# Fitting a nanobody to a thioesterase

How does a binder grip a surface made of strands and a proline-rich loop? Such a site offers nonpolar patches that need close-fitting side chains, along with polar groups that need partners once water is displaced. Here the target is a thioesterase from Alphaproteobacteria, and the binder is a 117-residue nanobody. All structures are predictions, and every change in binding comes from a model's assessment of them rather than from experiment.

Target sequence: MPVLKVSGDFVTQEPGFYDENGTALAFFYYRNCDRASDIFLDTVGVGEQARREINRSTYSATANLVVADSVPQNTPLRFEICVTRIGGKSFGYRTQMFNAANDTCYATYDSVAVCMDMTGPTPIPLPDDVRDQLGNYML

Starting nanobody: DVQLVESGGGVVQPGGSLRLSCVASGYSVSKLLMGWYRQAPGKEREKVAHIQPGGRTEYADSAKGRFTISRDESKNTVYLQMNSLRPEDTAAYYCRALNLVLIEDYWGQGTLVTVSS

A model of the two together, with the target as the first chain:
């Protein structure tokens, strides 16, 4: 499977993660999926390093979160990220949240990102290096 | 088709304030990357500020701490609040909209701001 696997200390107790009954709220899913997605974006050359060094980044055109199950507090997580589409100036990717211990899928986060020259900011065609990296994770 | 109409420009003394407005039609401002740009005589057009569909804002160094971009979805309008104005802020100010889904770019016709004593 051509996925980027991401693991680490993702489960963080923050205000807004859980309601009074211990049910995970949307902010928990968005925050953790975004963090995992940022690692993927940096891996393919359009993350924080590219922004800092060459003013190359992405802006989100769309994002869609589907929650399959509530995540109990202090649950170890892992993520799998794949590319769902490669366009001229944009690409789609899917970030899936799993239980690290038992492979339960808690959520799927689908995003479309537009490649940007941040000096404008202006949409630009996917650079060849980025397109090649995205290909490594294409379903 | 998106149309942008700027207003609120005028003549003001140094240290004064102005609020620019950009009324959009044809699309919701909450779904566009909206921005303000300016062009002084003899200079290239430069970014002043922008606001992403999700609400995140960014500012040029020259605008930080003095200018605030905001939007009002009920009026489909984007604002630039300009405080502590200086003579070097004198320029034509343009509203820009970018549709990130369709990758389509739109500009207003501009509003003049003059800062002089």
């Amino acid at each position: 499977m051509p996925v980027l696997k991401v693991s680490g200390d993702f489960v963080t107790q923050e205000p807004g993660f859980y309601d009074e009954n211990g049910t995970a709220l949307a902010f928990f899913y968005y925050r953790n999926c975004d963090r995992a997605s940022d690692i993927f974006l940096d891996t393919v050359g359009v993350g924080e390093q590219a922004r800092r060094e060459i003013n190359r980044s992405t802006y989100s055109a769309t994002a869609n979160l589907v929650v399959a199950d509530s995540v109990p507090q202090n649950t170890p997580l892992r993520f799998e990220i794949c590319v769902t589409r490669i366009g001229g100036k944009s690409f789609g990717y899917r970030t899936q949240m799993f239980n690290a211990a038992n492979d339960t899928c808690y959520a799927t986060y689908d995003s479309v990102a537009v490649c940007m020259d941040m000096t404008g900011p202006t949409p630009i065609p996917l650079p060849d290096d980025v397109r090649d990296q995205l290909g490594n994770y294409m379903l | 088709d998106v149309q942008l109409v700027e207003s609120g420009g005028g003549v003001v003394q140094p240290g004064g304030s102005l609020r620019l407005s950009c009324v959009a039609s044809g699309y919701s401002v909450s779904k566009l990357l909206m921005g303000w740009y300016r062009q002084a005589p003899g200079k290239e057009r430069e970014k002043v500020a922008h606001i992403q569909p999700g609400g995140r804002t960014e500012y040029a160094d020259s605008a930080k701490g003095r200018f605030t971009i905001s939007r009002d979805e009920s009026k489909n309008t984007v604002y630039l609040q300009m405080n502590s104005l200086r003579p070097e802020d004198t320029a034509a100010y343009y509203c820009r909209a970018l549709n990130l889904v369709l990758i389509e770019d739109y500009w207003g016709q501009g509003t003049l701001v003059t800062v002089s004593s």

Residues are numbered sequentially along each chain, not by an antibody scheme. Mutations are always in the nanobody, and target residues are marked as such. Each candidate is compared with the template, the best design so far.

## 1. Positions 52 and 101

What do p.Gln52Phe in CDR2 and p.Val101Trp in CDR3 do?

The candidate scores far below the template, with no reliable binding pose. In the template, Gln52 rests against target Tyr59 and Val101 against target Ala61. Aromatic rings may be too bulky here, though either mutation could be responsible.

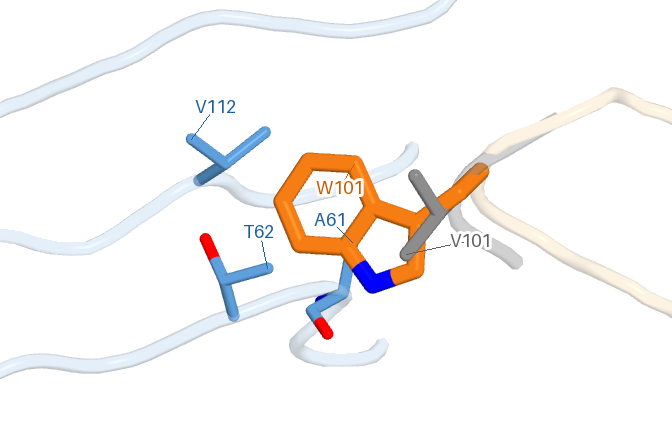
The p.Val101Trp mutation, overlaid on the template's pose near target Ala61, Thr62 and Val112, with the old side chain gray, the new one orange and target residues blue. The close-ups each come from a single predicted structure, whose polar contacts are dashed; some don't hold up in repeat predictions, and the text doesn't count them.

## 2. Positions 96 and 98

How does CDR3 take p.Arg96His with p.Leu98Gly?

This pair scores far below the template. Arg96 normally hydrogen-bonds to the backbone of target Pro121, while Leu98 lies against target Pro123. Histidine has less reach and glycine has no side chain, which may explain why the model cannot place the binder confidently.

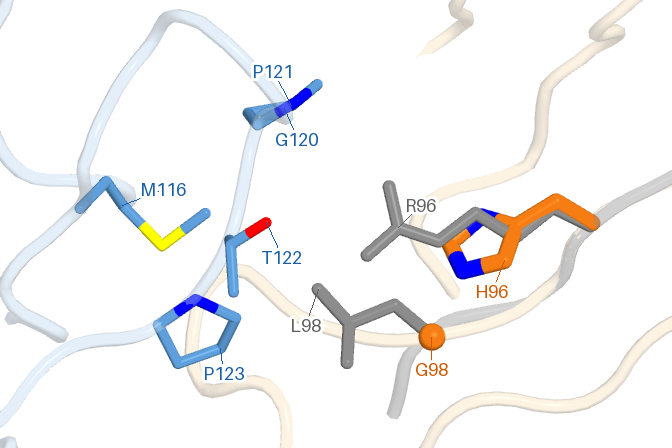
The p.Arg96His and p.Leu98Gly mutations, overlaid on the template's pose beside target Pro121 and Pro123.

## 3. Positions 32 and 100

What follows from p.Leu32Tyr in CDR1 and p.Leu100Phe in CDR3?

The score drops far below the template's, and the pose becomes uncertain. Leu32 has no steady contact, whereas Leu100 nestles among target Tyr59, Ala61 and Val114. That makes the rigid phenylalanine ring the likelier, though unproven, cause.

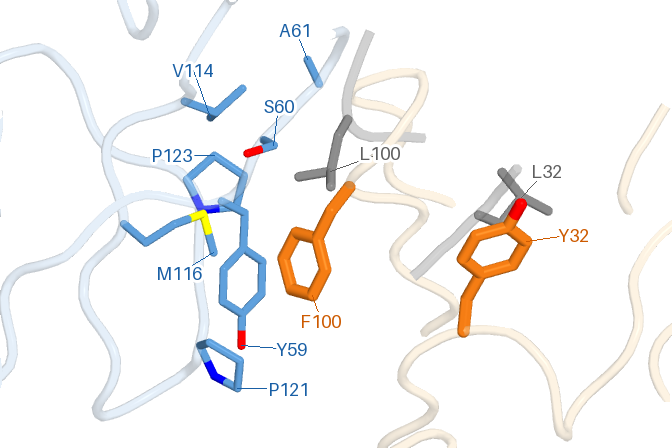
The p.Leu100Phe and p.Leu32Tyr mutations, with target Tyr59, Ala61 and Val114.

## 4. Positions 58 and 103

How do p.Glu58Gln in CDR2 and p.Ile103Tyr in CDR3 fare?

They score far below the template and yield no dependable pose. Glutamine lacks the charge behind Glu58's salt bridge to target Arg51. Tyrosine, meanwhile, may fit poorly where Ile103 meets target Lys89, Val114 and Pro123.

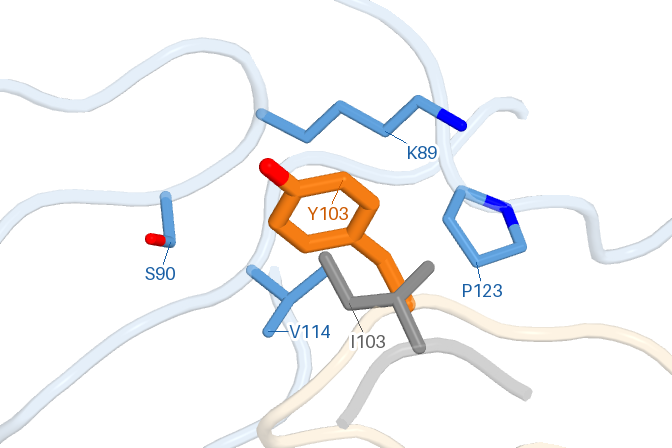
The p.Ile103Tyr mutation, with target Lys89, Val114 and Pro123.

## 5. Position 98

What does p.Leu98Thr do on its own?

It scores far below the template, leaving the binder's placement unresolved. Threonine is shorter and more polar than leucine and probably covers target Pro123 poorly. With only one mutation present, the loss can be assigned to this position.

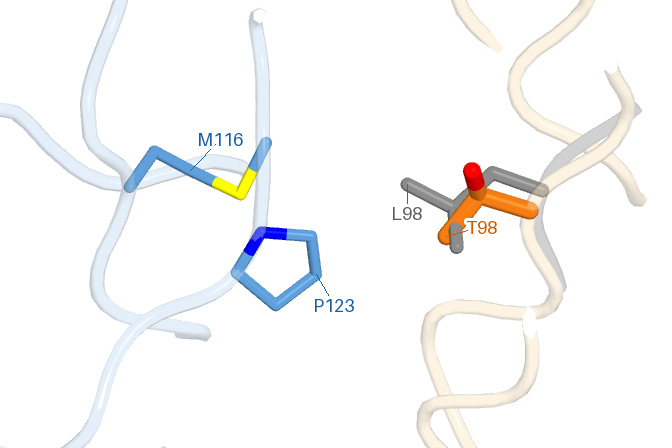
The p.Leu98Thr mutation, with target Met116 and Pro123.

## 6. Positions 33 and 98

What happens with p.Leu33Ile in CDR1 and p.Leu98Met?

The result is far below the template, again without a trustworthy pose. Both side chains stay nonpolar, but Leu33's fit against target Tyr59, or Leu98's against target Pro123, may depend on leucine's particular branching.

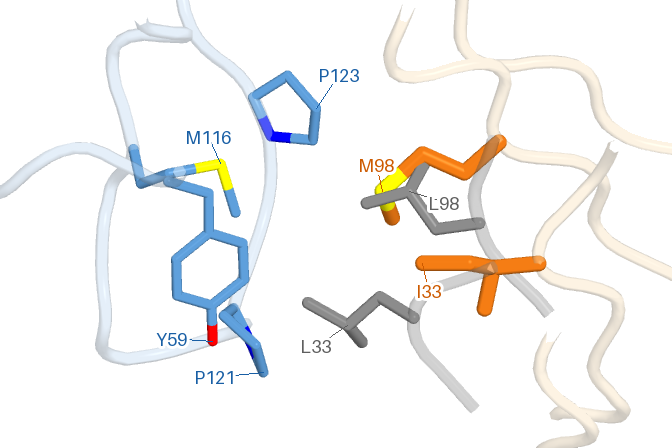
The p.Leu98Met and p.Leu33Ile mutations, with target Tyr59 and Pro123.

## 7. Positions 52 and 98

Where do p.Gln52Tyr and p.Leu98Ile leave the design?

They leave it scoring far below the template, with no settled pose. Tyrosine may crowd target Tyr59, and isoleucine branches closer to the backbone than leucine, presenting a different shape to target Pro123. The two effects cannot be separated.

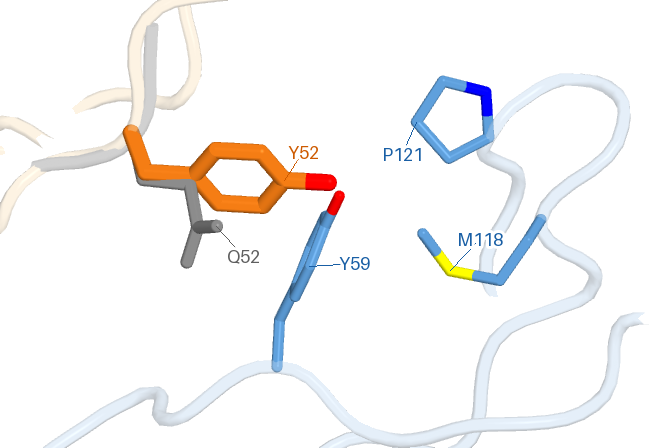
The p.Gln52Tyr mutation, overlaid on the template's pose near target Tyr59, Met118 and Pro121.

## 8. Position 104

What does the CDR3 charge reversal p.Glu104Lys do?

It scores above the template and is carried forward. Neither glutamate nor lysine steadily touches the target, so contacts do not explain the gain. An effect on loop shape or longer-range electrostatics is possible.

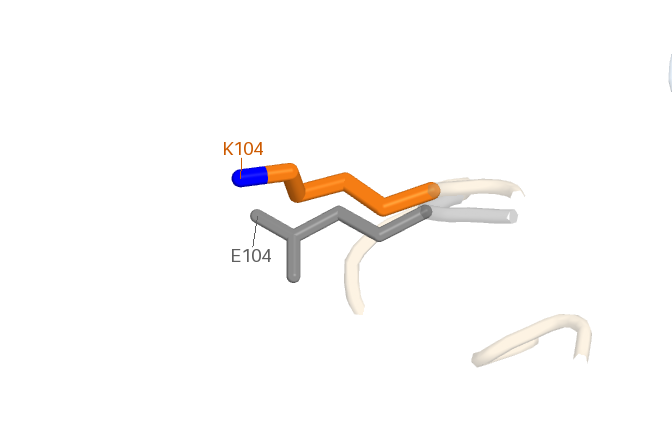
The p.Glu104Lys mutation, with no target residue close enough to draw.

## 9. Positions 50 and 100

What comes of p.His50Lys in CDR2 together with p.Leu100Glu?

The candidate lands far below the template, and no pose is convincing. His50 hydrogen-bonds to target Tyr59 and leans on target Pro121, a dual role that flexible lysine may not fill. Glutamate also brings charge to Leu100's largely nonpolar patch.

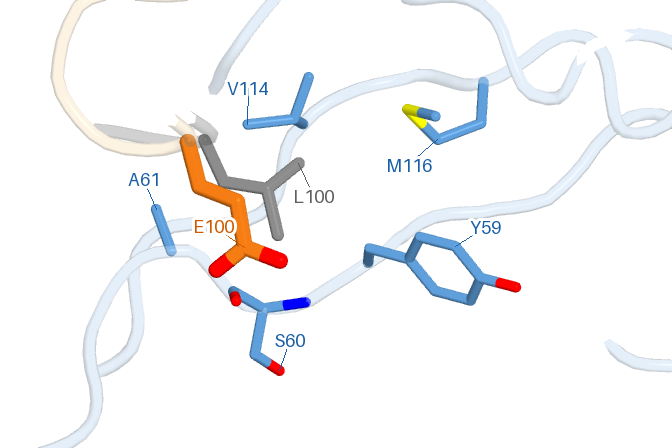
The p.Leu100Glu mutation, overlaid on the template's pose near target Tyr59, Ala61 and Val114.

## 10. Positions 50 and 52

How does CDR2 respond to p.His50Tyr with p.Gln52Ser?

This candidate scores above the template and replaces it. Tyr50 preserves both the hydrogen bond to target Tyr59 and the contact with target Pro121, while Ser52 only grazes target Tyr59. The larger ring may fit better beside a smaller neighbor, but neither mutation is tested alone.

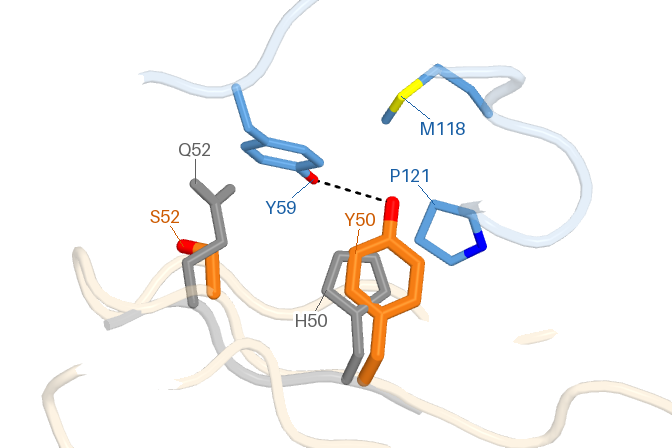
The p.His50Tyr and p.Gln52Ser mutations, with target Tyr59, Met118 and Pro121.

## 11. Positions 50 and 100

What is the effect of p.Tyr50Ile with p.Leu100Ser?

The score falls far below the template's, and the pose is in doubt. Isoleucine's side chain cannot hydrogen-bond to target Tyr59, and serine offers little surface to target Ala61 and Val114. Either loss could matter.

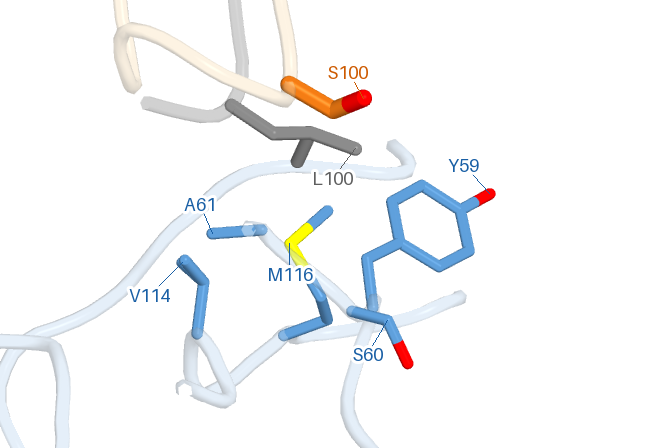
The p.Leu100Ser mutation, with target Tyr59, Ala61 and Val114.

## 12. Positions 50 and 100

And what of p.Tyr50Ala with p.Leu100Thr?

These also score far below the template, without a firm placement. Both shorten side chains that touch target Tyr59, probably leaving gaps around it, and alanine gives up the hydrogen bond as well.

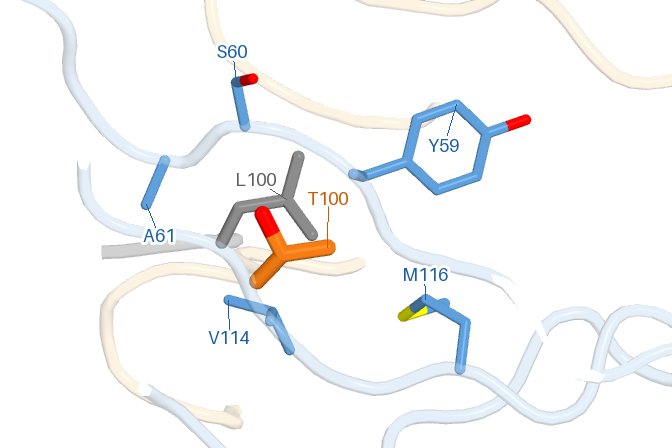
The p.Leu100Thr mutation, overlaid on the template's pose near target Tyr59, Ala61 and Val114.

## 13. Positions 58 and 103

How do p.Glu58Asp and p.Ile103Phe compare with the template?

They score far below it. Yet Asp58 keeps the salt bridge to target Arg51, and Phe103 still meets target Lys89, Val114 and Pro123. Framework Lys47 even gains a hydrogen bond to the backbone of target Met118, and Ser52 settles against target Tyr59. Val101 does lose target Ala61, hinting at a displaced CDR3, but the contacts hardly explain so large a drop.

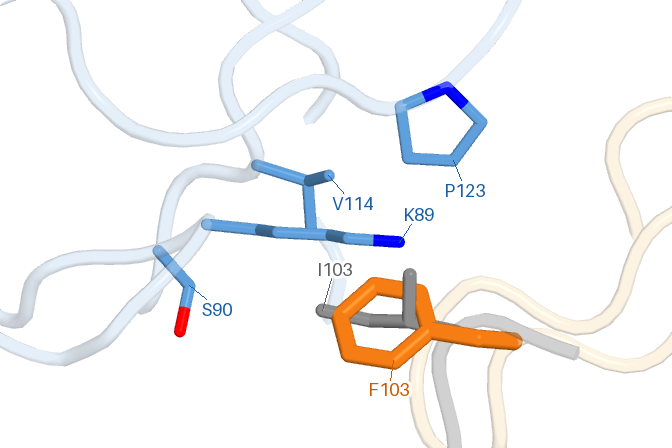
The p.Ile103Phe mutation, with target Lys89, Ser90, Val114 and Pro123.

## 14. Positions 52 and 99

What results from p.Ser52Glu with p.Asn99Asp in CDR3?

The pair scores above the template and is kept. Where serine scarcely reaches target Tyr59, glutamate both lies against it and hydrogen-bonds to it. Position 99 makes no steady contact before or after, and Leu100 loses touch with target Val114. The new hydrogen bond is a plausible source of the gain, although Asp99 may contribute indirectly.

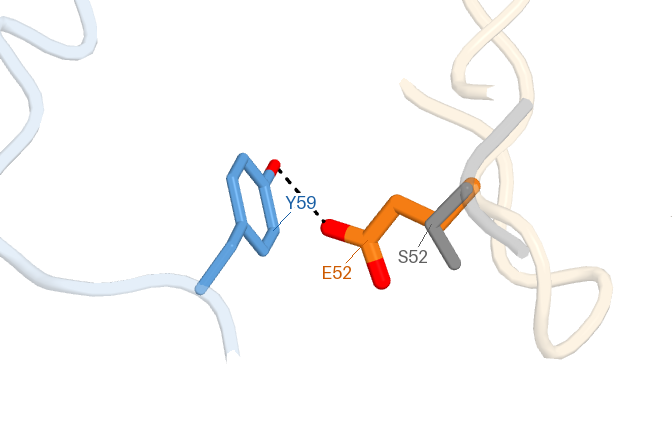
The p.Ser52Glu mutation, with target Tyr59.

## 15. Positions 50 and 96

What do p.Tyr50Glu and p.Arg96Trp bring?

They bring a score far below the template's, and the pose shifts. Glu50 hydrogen-bonds to and rests on target Tyr59 but loses target Pro121. Trp96 touches that proline without arginine's bond to its backbone.

Elsewhere, framework Tyr37 loses its hydrogen bond to the backbone of target Gly120, Glu52 loses its bond to target Tyr59, and Leu33 leaves target Pro121. New contacts join Tyr37 to target Pro121, Leu98 to target Met116 and Asp105 to target Thr122, but apparently do not compensate.

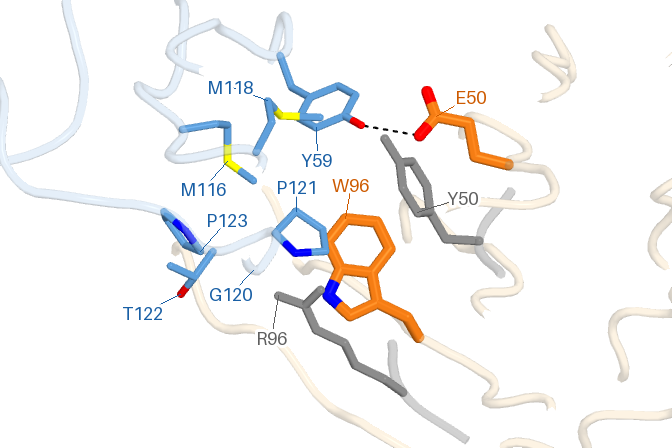
The p.Arg96Trp and p.Tyr50Glu mutations, with target Tyr59, Gly120, Pro121 and Thr122.

## 16. Positions 96 and 100

How does the design take p.Arg96Gln with p.Leu100Tyr?

It scores far below the template and has no reliable pose. Glutamine can donate hydrogen bonds but may not reach the backbone of target Pro121. Tyrosine may not fit where leucine meets target Tyr59 and Ala61.

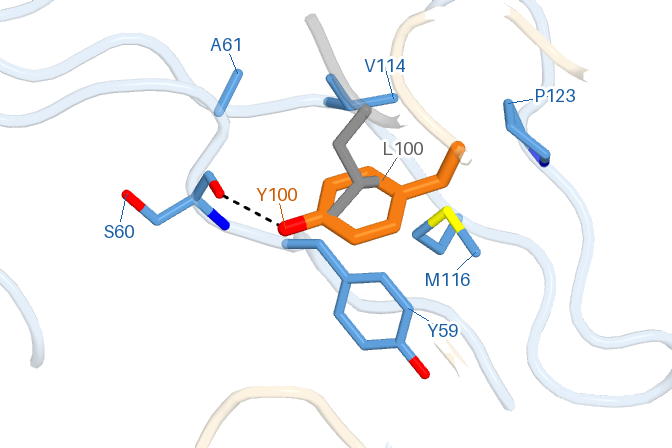
The p.Leu100Tyr mutation, with target Tyr59, Ala61 and Val114.

## 17. Positions 50 and 100

What happens when p.Tyr50Gly accompanies p.Leu100Phe?

The candidate comes in far below the template, its placement uncertain. Glycine removes the ring linking target Tyr59 and Pro121. Phe100 appears in a second poorly scoring pair, which suggests, without proving, a bad fit against the target's strands.

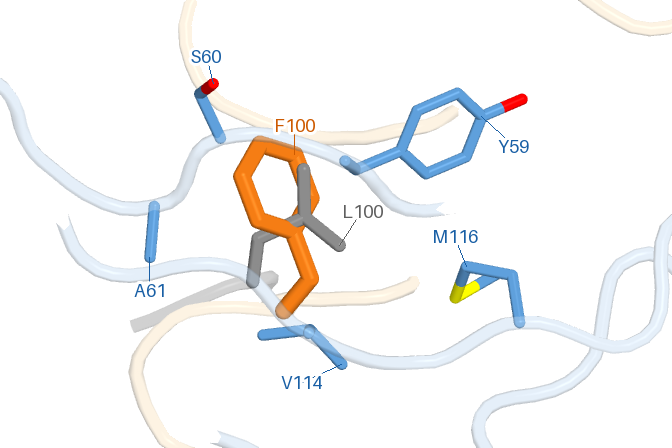
The p.Leu100Phe mutation, with target Tyr59, Ser60 and Ala61.

## 18. Positions 50 and 98

What do p.Tyr50Phe and p.Leu98Gly do together?

They score far below the template. Phe50 still touches target Pro121 but lacks the hydroxyl that bonds to target Tyr59, and Gly98 loses target Pro123. Glu58 regains its salt bridge to target Arg51, which seems insufficient to offset these losses.

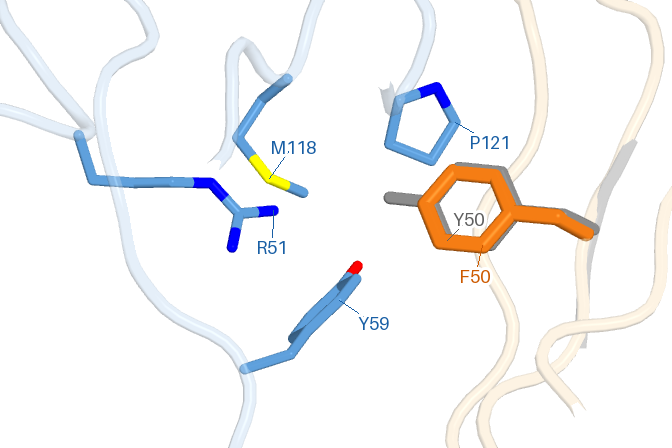
The p.Tyr50Phe mutation, with target Arg51, Tyr59, Met118 and Pro121.

## The resulting design

Candidate 14 is the best overall, scoring far above the starting nanobody with a confidently predicted interface. Relative to the start, it carries p.His50Tyr, p.Gln52Glu, p.Asn99Asp and p.Glu104Lys.

Final nanobody: DVQLVESGGGVVQPGGSLRLSCVASGYSVSKLLMGWYRQAPGKEREKVAYIEPGGRTEYADSAKGRFTISRDESKNTVYLQMNSLRPEDTAAYYCRALDLVLIKDYWGQGTLVTVSS

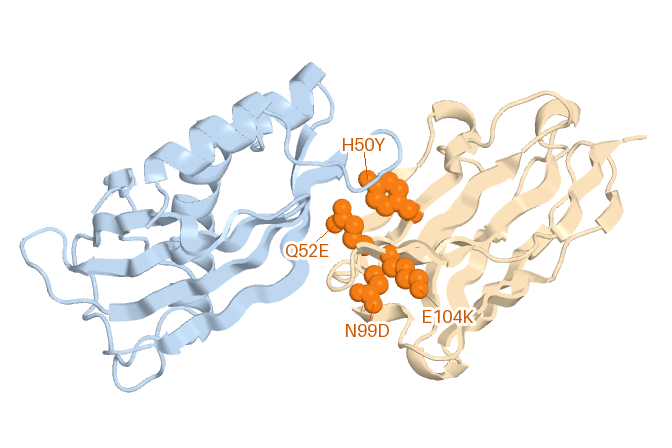
The whole final complex, with the target pale blue, the binder pale orange and side chains that differ from the start as orange spheres.

## What this target wants

The predictions favor surrounding target Tyr59 with both packing and hydrogen bonds. Position 50 suits a ring that can hydrogen-bond while covering target Pro121, with Tyr50 and Glu52 the best combination seen. Leu33 touches both of these target residues.

The target's loop is held through its backbone, with Tyr37 bonding to target Gly120, Lys47 to target Met118 and Thr119, and Arg96 to target Pro121. CDR3 supplies the aliphatic fit: Leu98 on target Pro123, Leu100 on target Tyr59 and Ala61, Val101 on target Ala61, and Ile103 on target Lys89, Val114 and Pro123.

Away from steady contact, the model favors Lys104 and accepts Asp99. The Glu58 salt bridge appears dispensable, since the final design lacks it and even places Arg56 near the like charge of target Arg51.

The predictions argue against replacing Arg96, Leu98 or Leu100, removing the ring or its polar group at 50, and placing aromatics at 52, 101 or 103. Only the warning about Leu98 has support from a single mutation, and the rest are inferred from pairs.